Design review of a minibinder against an archaeal flavin reductase like protein

The target was a flavin reductase like domain-containing protein from Archaea.

Target sequence: MKAILPKERYSQAGPISPVVMVTSVDANMRPNIITLGMYMPISHDPPQVIIGVSPRRYSHDLIRDQGEFVVNSPGINLAKKMHICGVKSGRDTDKFRESGLTPKLAQKVRPPLIDECYGHLECEVVNMVTCGDHTLFVGEIVAASIDDDCLKEGKLNLSAARPIAQKNWDYHTLSDL

Starting minibinder, 78 residues: DAPEAVLSPAQMRFLYELVRRNADSPDPSPKKRRAVELGRAALQRQLGRDFTGRPPSSDVPRLTPAQLARVIAILEEP

Structure prediction before any mutation:
Amino acid sequence: MKAILPKERYSQAGPISPVVMVTSVDANMRPNIITLGMYMPISHDPPQVIIGVSPRRYSHDLIRDQGEFVVNSPGINLAKKMHICGVKSGRDTDKFRESGLTPKLAQKVRPPLIDECYGHLECEVVNMVTCGDHTLFVGEIVAASIDDDCLKEGKLNLSAARPIAQKNWDYHTLSDL
Amino acid sequence: DAPEAVLSPAQMRFLYELVRRNADSPDPSPKKRRAVELGRAALQRQLGRDFTGRPPSSDVPRLTPAQLARVIAILEEP
């Protein structure tokens, strides 16, 4: 028998979600990091993704104003550092300093890579849409990189990368069946 | 002994744009390829200094102000 959920629990019926760490910069290349669950690939050609960001978050204004972001794919070993980046405001705080994460210069965009993440999608904003209490930013991928030890026959090696999925902000990793 | 070059935010933006322009060029000379590598190293080290509270990695090359000036001059060549 199926349980009928009230509105405040609708999300419980949805799938487990990815977790990403998104870097952005201000006009002076000062970086910020935000941890998001609202990420999805949306186009293959041109290659595009979406991220959902609340207008209350500092990264929202940075991405809107500067038009660039990097999607960094974290492994489960970063769970504590992701929490720091998800709860603190970067308006008055250097997220890299506070989290102990390492910025690495990106190839095509100004926001840095998070070196400890296994994968990186460098994005230019090509559209944005207000959707309820979040803005969807559509990013065209202009460069991508991945730790070479996280590839096996050209494909993501889950055992090496140990990507994070979440439900109710409880983190899980994935393995092959 | 010579001190490491330090970049202001404006110098960071300027060097970043120069490096990107030259990295996107087809078939660059060996001199330009090396200048791109060193320009990226200077940017990488400045990111570390500015935003981590840790010393920059020792395996990323350091540039003095004179070396950085030569890198910029090479990157500005046609």
């Amino acid at each position: 028998m199926k349980a009928i959920l009230p509105k405040e629990r609708y999300s419980q019926a949805g799938p487990i979600s990815p977790v990403v760490m998104v870097t952005s910069v201000d006009a002076n290349m000062r970086p910020n990091i935000i941890t998001l669950g609202m990420y999805m690939p949306i186009s293959h050609d041109p290659p595009q993704v979406i991220i959902g960001v609340s207008p209350r978050r500092y990264s929202h204004d940075l991405i809107r104003d500067q038009g660039e972001f990097v999607v960094n794919s974290p492994g489960i070993n970063l769970a504590k550092k992701m929490h720091i980046c998800g709860v603190k405001s970067g308006r008055d705080t250097d997220k890299f300093r506070e989290s102990g994460l390492t910025p690495k210069l990106a190839q095509k965009v100004r926001p840095p890579l998070i070196d400890e993440c296994y994968g990186h999608l460098e994005c230019e904003v090509v559209n944005m849409v207000t959707c309820g209490d979040h803005t969807l930013f559509v990013g065209e991928i202009v460069a991508a990189s991945i730790d070479d030890d996280c590839l096996k026959e050209g494909k993501l090696n889950l055992s090496a990368a140990r990507p994070i999925a979440q439900k109710n902000w409880d983190y899980h990793t994935l393995s092959d069946l | 002994d010579a001190p490491e070059a330090v970049l202001s935010p404006a110098q960071m933006r300027f060097l970043y744009e120069l490096v990107r322009r030259n990295a996107d060029s087809p078939d660059p000379s060996p001199k330009k390829r090396r200048a791109v590598e060193l320009g990226r190293a200077a940017l990488q080290r400045q990111l570390g200094r500015d935003f981590t509270g840790r010393p920059p990695s020792s395996d990323v090359p350091r540039l003095t102000p004179a070396q950085l000036a030569r890198v910029i001059a090479i990157l500005e060549e046609p």

Every structure described here, and every gain, loss or lack of change in binding, was computed rather than measured.

Introduced into the binder's first helix, Y16F gave an improved predicted affinity. The tyrosine had rested against target M29, L105, V109 and R110 and hydrogen bonded to the backbone of K108 and V109. Phenylalanine gave up those bonds and, in this model, the M29 contact, but stayed against L105, V109 and R110. The ring was apparently what this largely nonpolar patch needed, and the hydroxyl may not have repaid the cost of leaving water. This variant became the baseline.

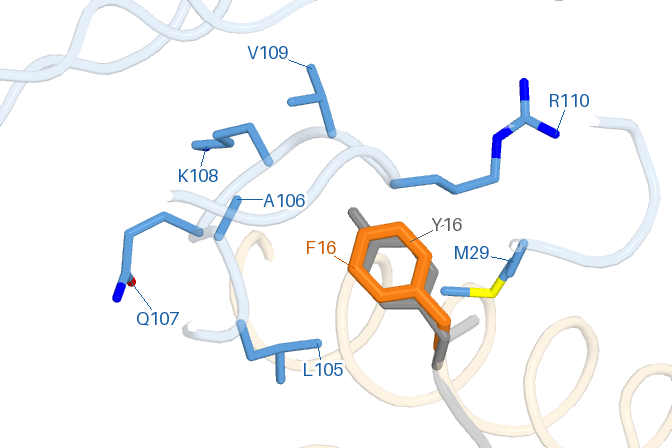
Y16F among target M29, L105, K108, V109 and R110, with the old side chain in gray, the new one in orange and the target's residues in blue. Here and below, any dashes link polar atoms that lie close in one sampled model; the text goes by what most predictions agree on, which may be fewer bonds.

Were the binder to take on R40M and R54K together, the prediction was a large loss of binding. Binder R40, in the second helix, had lain against target L105 and hydrogen bonded to the backbone of L105 and A106. Binder R54, in the loop after that helix, had bonded to target T102 and the backbone of G100 and L101. The variant could not be placed reliably on the target, so its contacts were unknown. Methionine cannot donate arginine's hydrogen bonds, a plausible cause, but this variant did not separate the two mutations. Neither was kept.

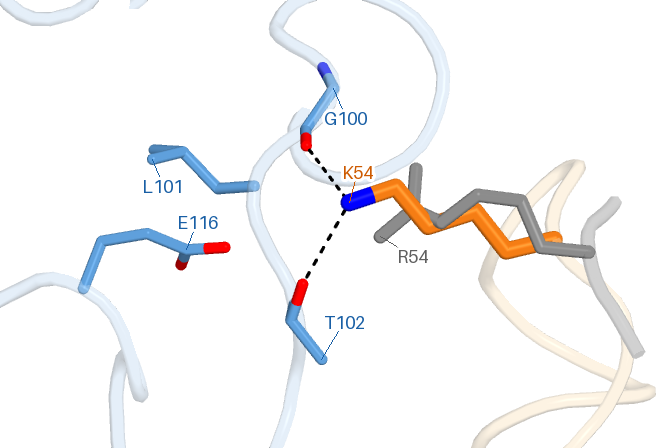
R54K beside target G100, L101, T102 and E116.

Relative to the baseline, L47I in the second helix was predicted to bind about the same. Leucine had touched target L105, whereas isoleucine touched P103, and binder R54 picked up a contact with target G100. One nonpolar contact seemed to substitute for another, and leucine stayed.

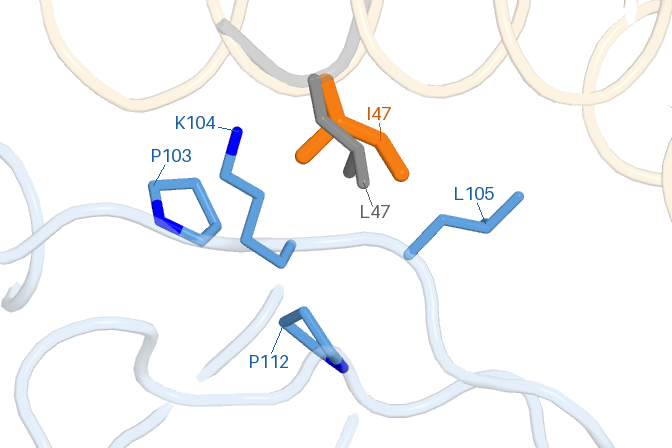
L47I near target P103, K104, L105 and P112.

Following F16I and E17A in the first helix, the modelled complex showed severely impaired binding. Isoleucine reached only target M29, losing the ring's contacts with L105, V109 and R110. Binder position 17 had no lasting contact with the target as either glutamate or alanine. The shorter, branched side chain at 16 was therefore the likelier cause, although it was not tested alone. Both mutations were dropped.

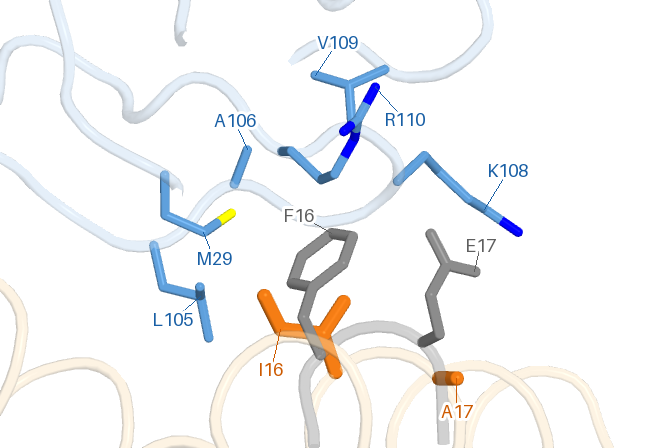
F16I and E17A with target M29, L105, V109 and R110.

Placed together in the first helix, R13L and R20M gave a much weaker predicted affinity. Binder R13 had hydrogen bonded to target N28 and leaned on M29, while binder R20 had lain along target K108. No trustworthy bound arrangement emerged for the variant. Losing the bond to N28 may have mattered, but the damage could not be assigned to either mutation, and the baseline stood.

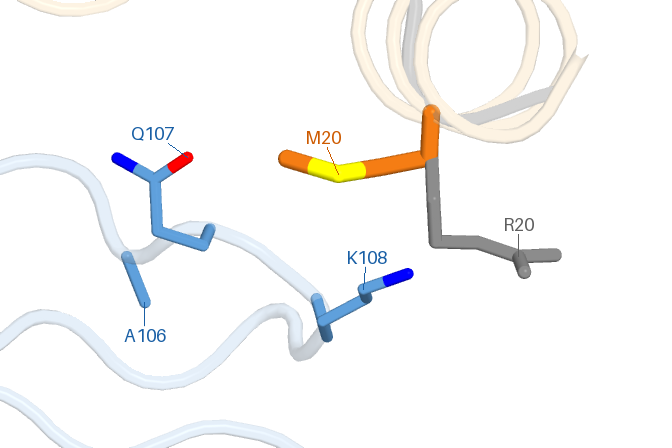
R20M, with the variant laid onto the earlier design's pose, near target A106, Q107 and K108.

If the binder took on Q46A in the second helix, the expected result was essentially no change in binding. Neither side chain held a steady contact with the target, which probably explained the tolerance. New contacts elsewhere, from binder L47 to target P103 and from binder R54 to target G100, brought no evident benefit. The mutation was not carried forward.

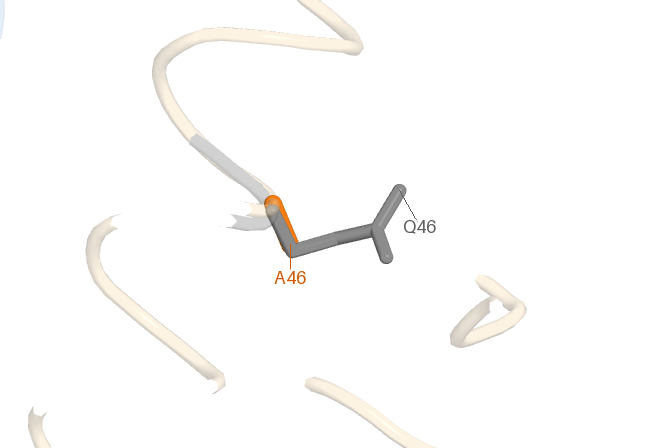
Q46A, with no target residue close enough to be drawn.

Compared with the baseline, R54K alone was predicted to bind worse. Lysine kept the loop's hydrogen bond to the backbone of target G100 but lost those to the L101 backbone and to T102. Arginine's broad guanidinium group can span neighboring acceptors, which lysine's amine apparently could not do here. The loss was smaller than when R40M accompanied it, suggesting that R40M had done harm of its own. Arginine was retained.

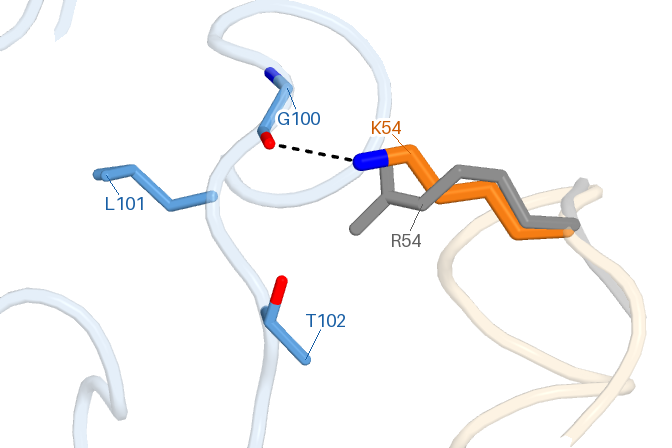
R54K beside target G100, L101 and T102.

After Q44E in the second helix, the complex showed greatly impaired computed binding. Glutamine had hydrogen bonded to the backbone of target P103 and L105 while resting against K104. Glutamate stayed against K104 and formed a salt bridge with it, but lost the backbone bonds. An amide can both donate and accept hydrogen bonds, whereas a carboxylate only accepts, so glutamine probably matched this stretch of backbone in a way the charge pair could not replace. An added contact between binder R54 and target G100 did not rescue the variant, which was set aside.

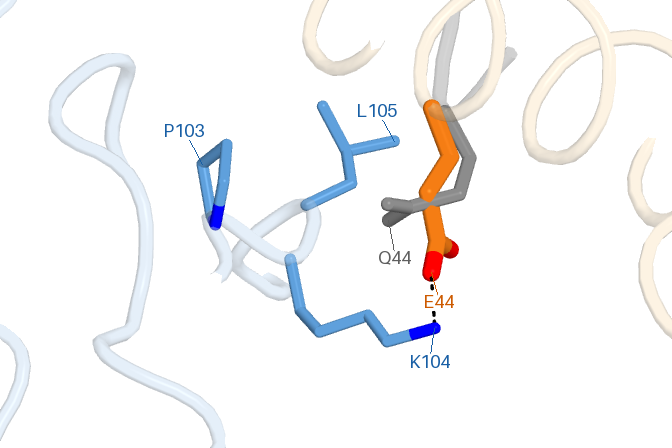
Q44E against target P103, K104 and L105.

Introduced together, R20K in the first helix and G48L in the second gave an improved predicted affinity. Lysine kept arginine's contact with target K108 and added a hydrogen bond to its backbone. Leucine reached target P103, where glycine had made no steady contact, and it also generally favors a helix more than glycine does. Binder R54 meanwhile lost its bond to the backbone of target L101. Either mutation, or both, could have supplied the gain, and both entered the baseline.

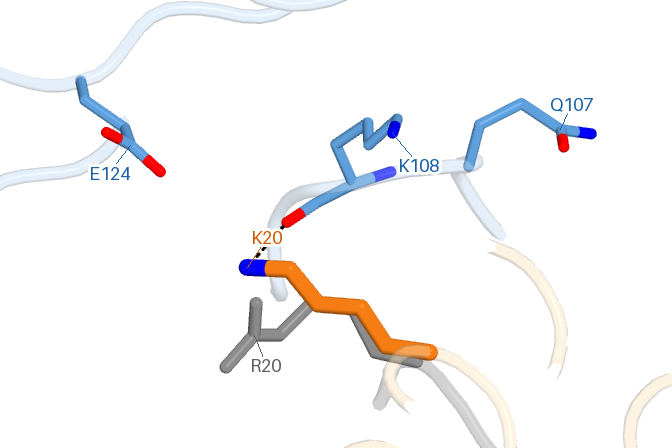
R20K near target Q107, K108 and E124.

Were the binder's loop to carry T52S, the prediction was no real change in binding. Threonine had sat against target P103, while serine only grazed P103 and R97. Threonine's extra methyl group thus seemed to contribute little. The baseline was left as it was.

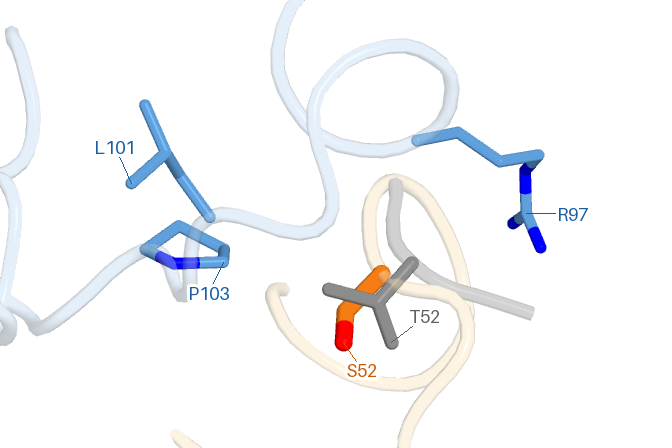
T52S near target R97, L101 and P103.

Relative to the baseline that now carried K20 and L48, L47I was again predicted to bind about the same. This time isoleucine kept the contact with target L105 and added P103. Binder R54 regained its bond to the target L101 backbone, while the backbone of binder D50 lost its bond to target R97. These shifts may have offset one another, and leucine again stayed.

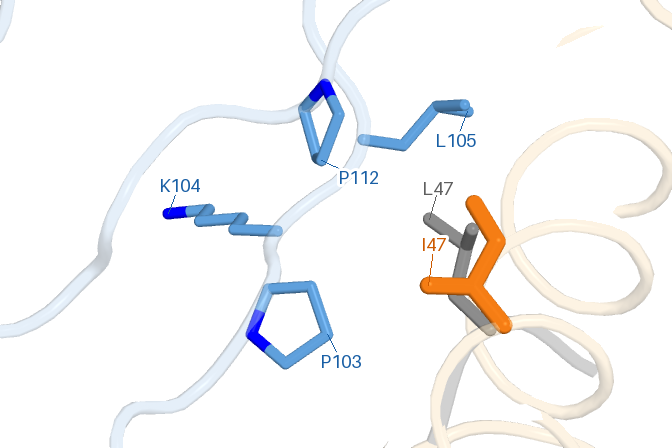
L47I with target P103, K104, L105 and P112.

Following R40K and L48Y in the second helix, the modelled complex showed far weaker binding. Lysine still touched target L105, but lacked arginine's hydrogen bonds to the L105 and A106 backbone and its contact with Q107. Tyrosine lay against target T102 instead of P103. The lost backbone bonds were a likely cause, consistent with the R40M variant, although the bulky tyrosine could have contributed. Neither mutation was kept.

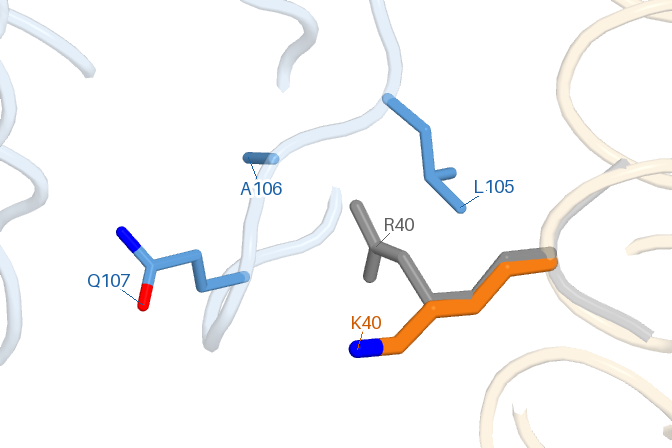
R40K beside target L105, A106 and Q107.

Built into the end of the second helix, D50H and F51I gave a heavily compromised predicted affinity. Histidine preserved the bond from the binder's backbone at position 50 to target R97. Binder F51 had rested on target R30 and P31 and bonded backbone to backbone with R97. Isoleucine touched P31 and F96 instead, and its backbone still bonded to R97. Binder R54 also recovered its bond to the target L101 backbone. Losing the ring against R30 may have hurt, as may removing a negative charge near R97, but the contacts did not clearly explain so large a loss. The pair was discarded.

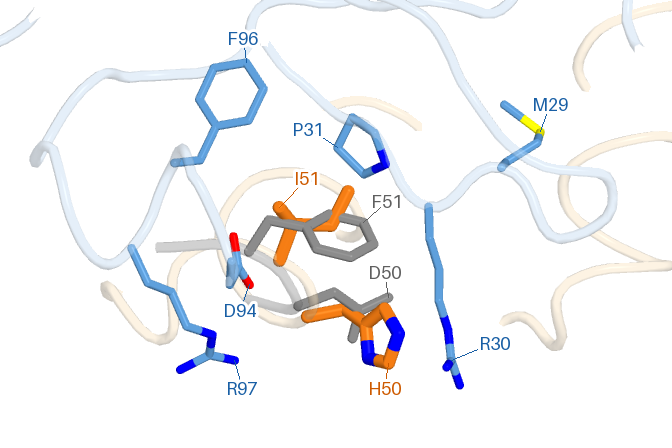
F51I and D50H among target R30, P31, F96 and R97.

If the loop took on both T52S and G53D, the expected result was an improvement in binding. Glycine had only brushed target R97, whereas aspartate lay against it and formed a salt bridge. Serine touched target P103 and bonded to R97 through its own backbone, while binder F51 lost its backbone bond to R97. Binder R54 settled against target T102 and gained a salt bridge with E116. Because T52S alone had been neutral on the same baseline, the new charge at 53 probably drove the gain, though serine may have helped in combination. Both joined the baseline.

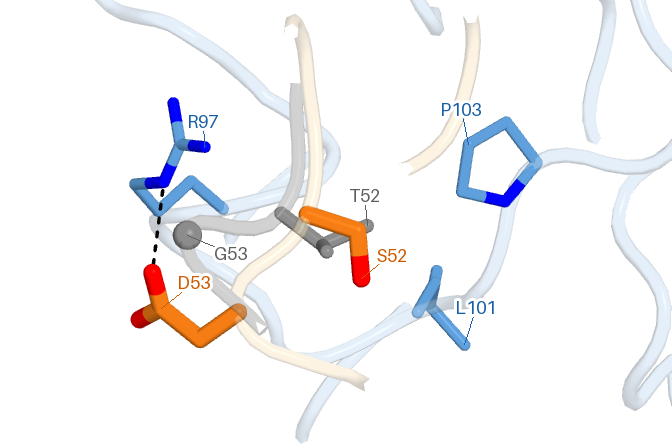
T52S and G53D near target R97, L101 and P103.

Against that baseline, F16E in the first helix with R40S in the second was predicted to bind far worse. Binder F16 had been covering target M29, L105, V109 and R110, and binder R40 had been bonding to the target backbone at L105 and A106. The variant had no dependable placement from which to read contacts. A charge is generally costly on a nonpolar patch, and serine was probably too short to replace arginine, so either could have been responsible. Both were rejected.

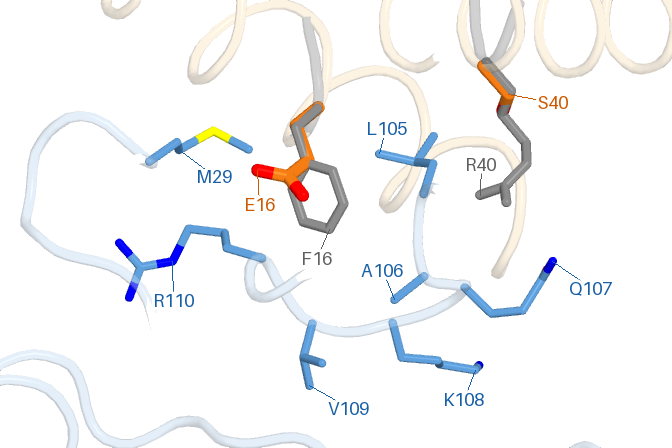
F16E and R40S, with the variant laid onto the earlier design's pose, near target M29, L105, A106, Q107, V109 and R110.

The best design carried Y16F, R20K, G48L, T52S and G53D. It was predicted to bind far better than the starting design, and its interface was modelled with confidence.

Final sequence: DAPEAVLSPAQMRFLFELVKRNADSPDPSPKKRRAVELGRAALQRQLLRDFSDRPPSSDVPRLTPAQLARVIAILEEP

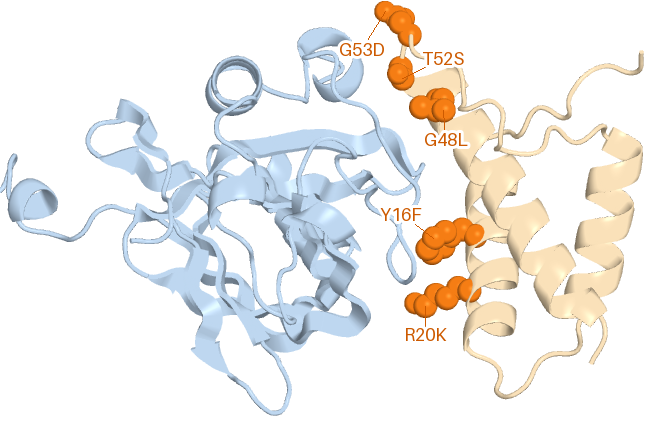
The whole final complex, with the target in pale blue, the binder in pale orange and the side chains that differ from the start as orange spheres.

Overall, the predictions favored a binder that followed the target's loop from T102 to R110, hydrogen bonding to its backbone and covering its nonpolar side chains. On the binder, that meant glutamine at 44 and arginine at 40 for the backbone of target P103, L105 and A106, and arginine at 54 for target T102 and E116. Phenylalanine was the best residue tried at binder position 16, over target L105 and V109. Binder position 47 accepted leucine or isoleucine, 52 threonine or serine, and 46 glutamine or alanine.

The predictions also favored aspartate at binder position 53, facing target R97, and the pairing of lysine at 20 with leucine at 48. In the final model, binder K20 formed a salt bridge with target E124 as well as holding K108, and binder L48 covered target P103. Binder R13, by target N28, and binder F51, by target R30 and P31, looked worth preserving, although their evidence, like that for binder R40, came only from paired mutations. The changes to avoid were replacing the aromatic rings at 16 and 51, swapping arginine for lysine at 40 or 54, and trading glutamine's bonds to the target backbone at 44 for a salt bridge.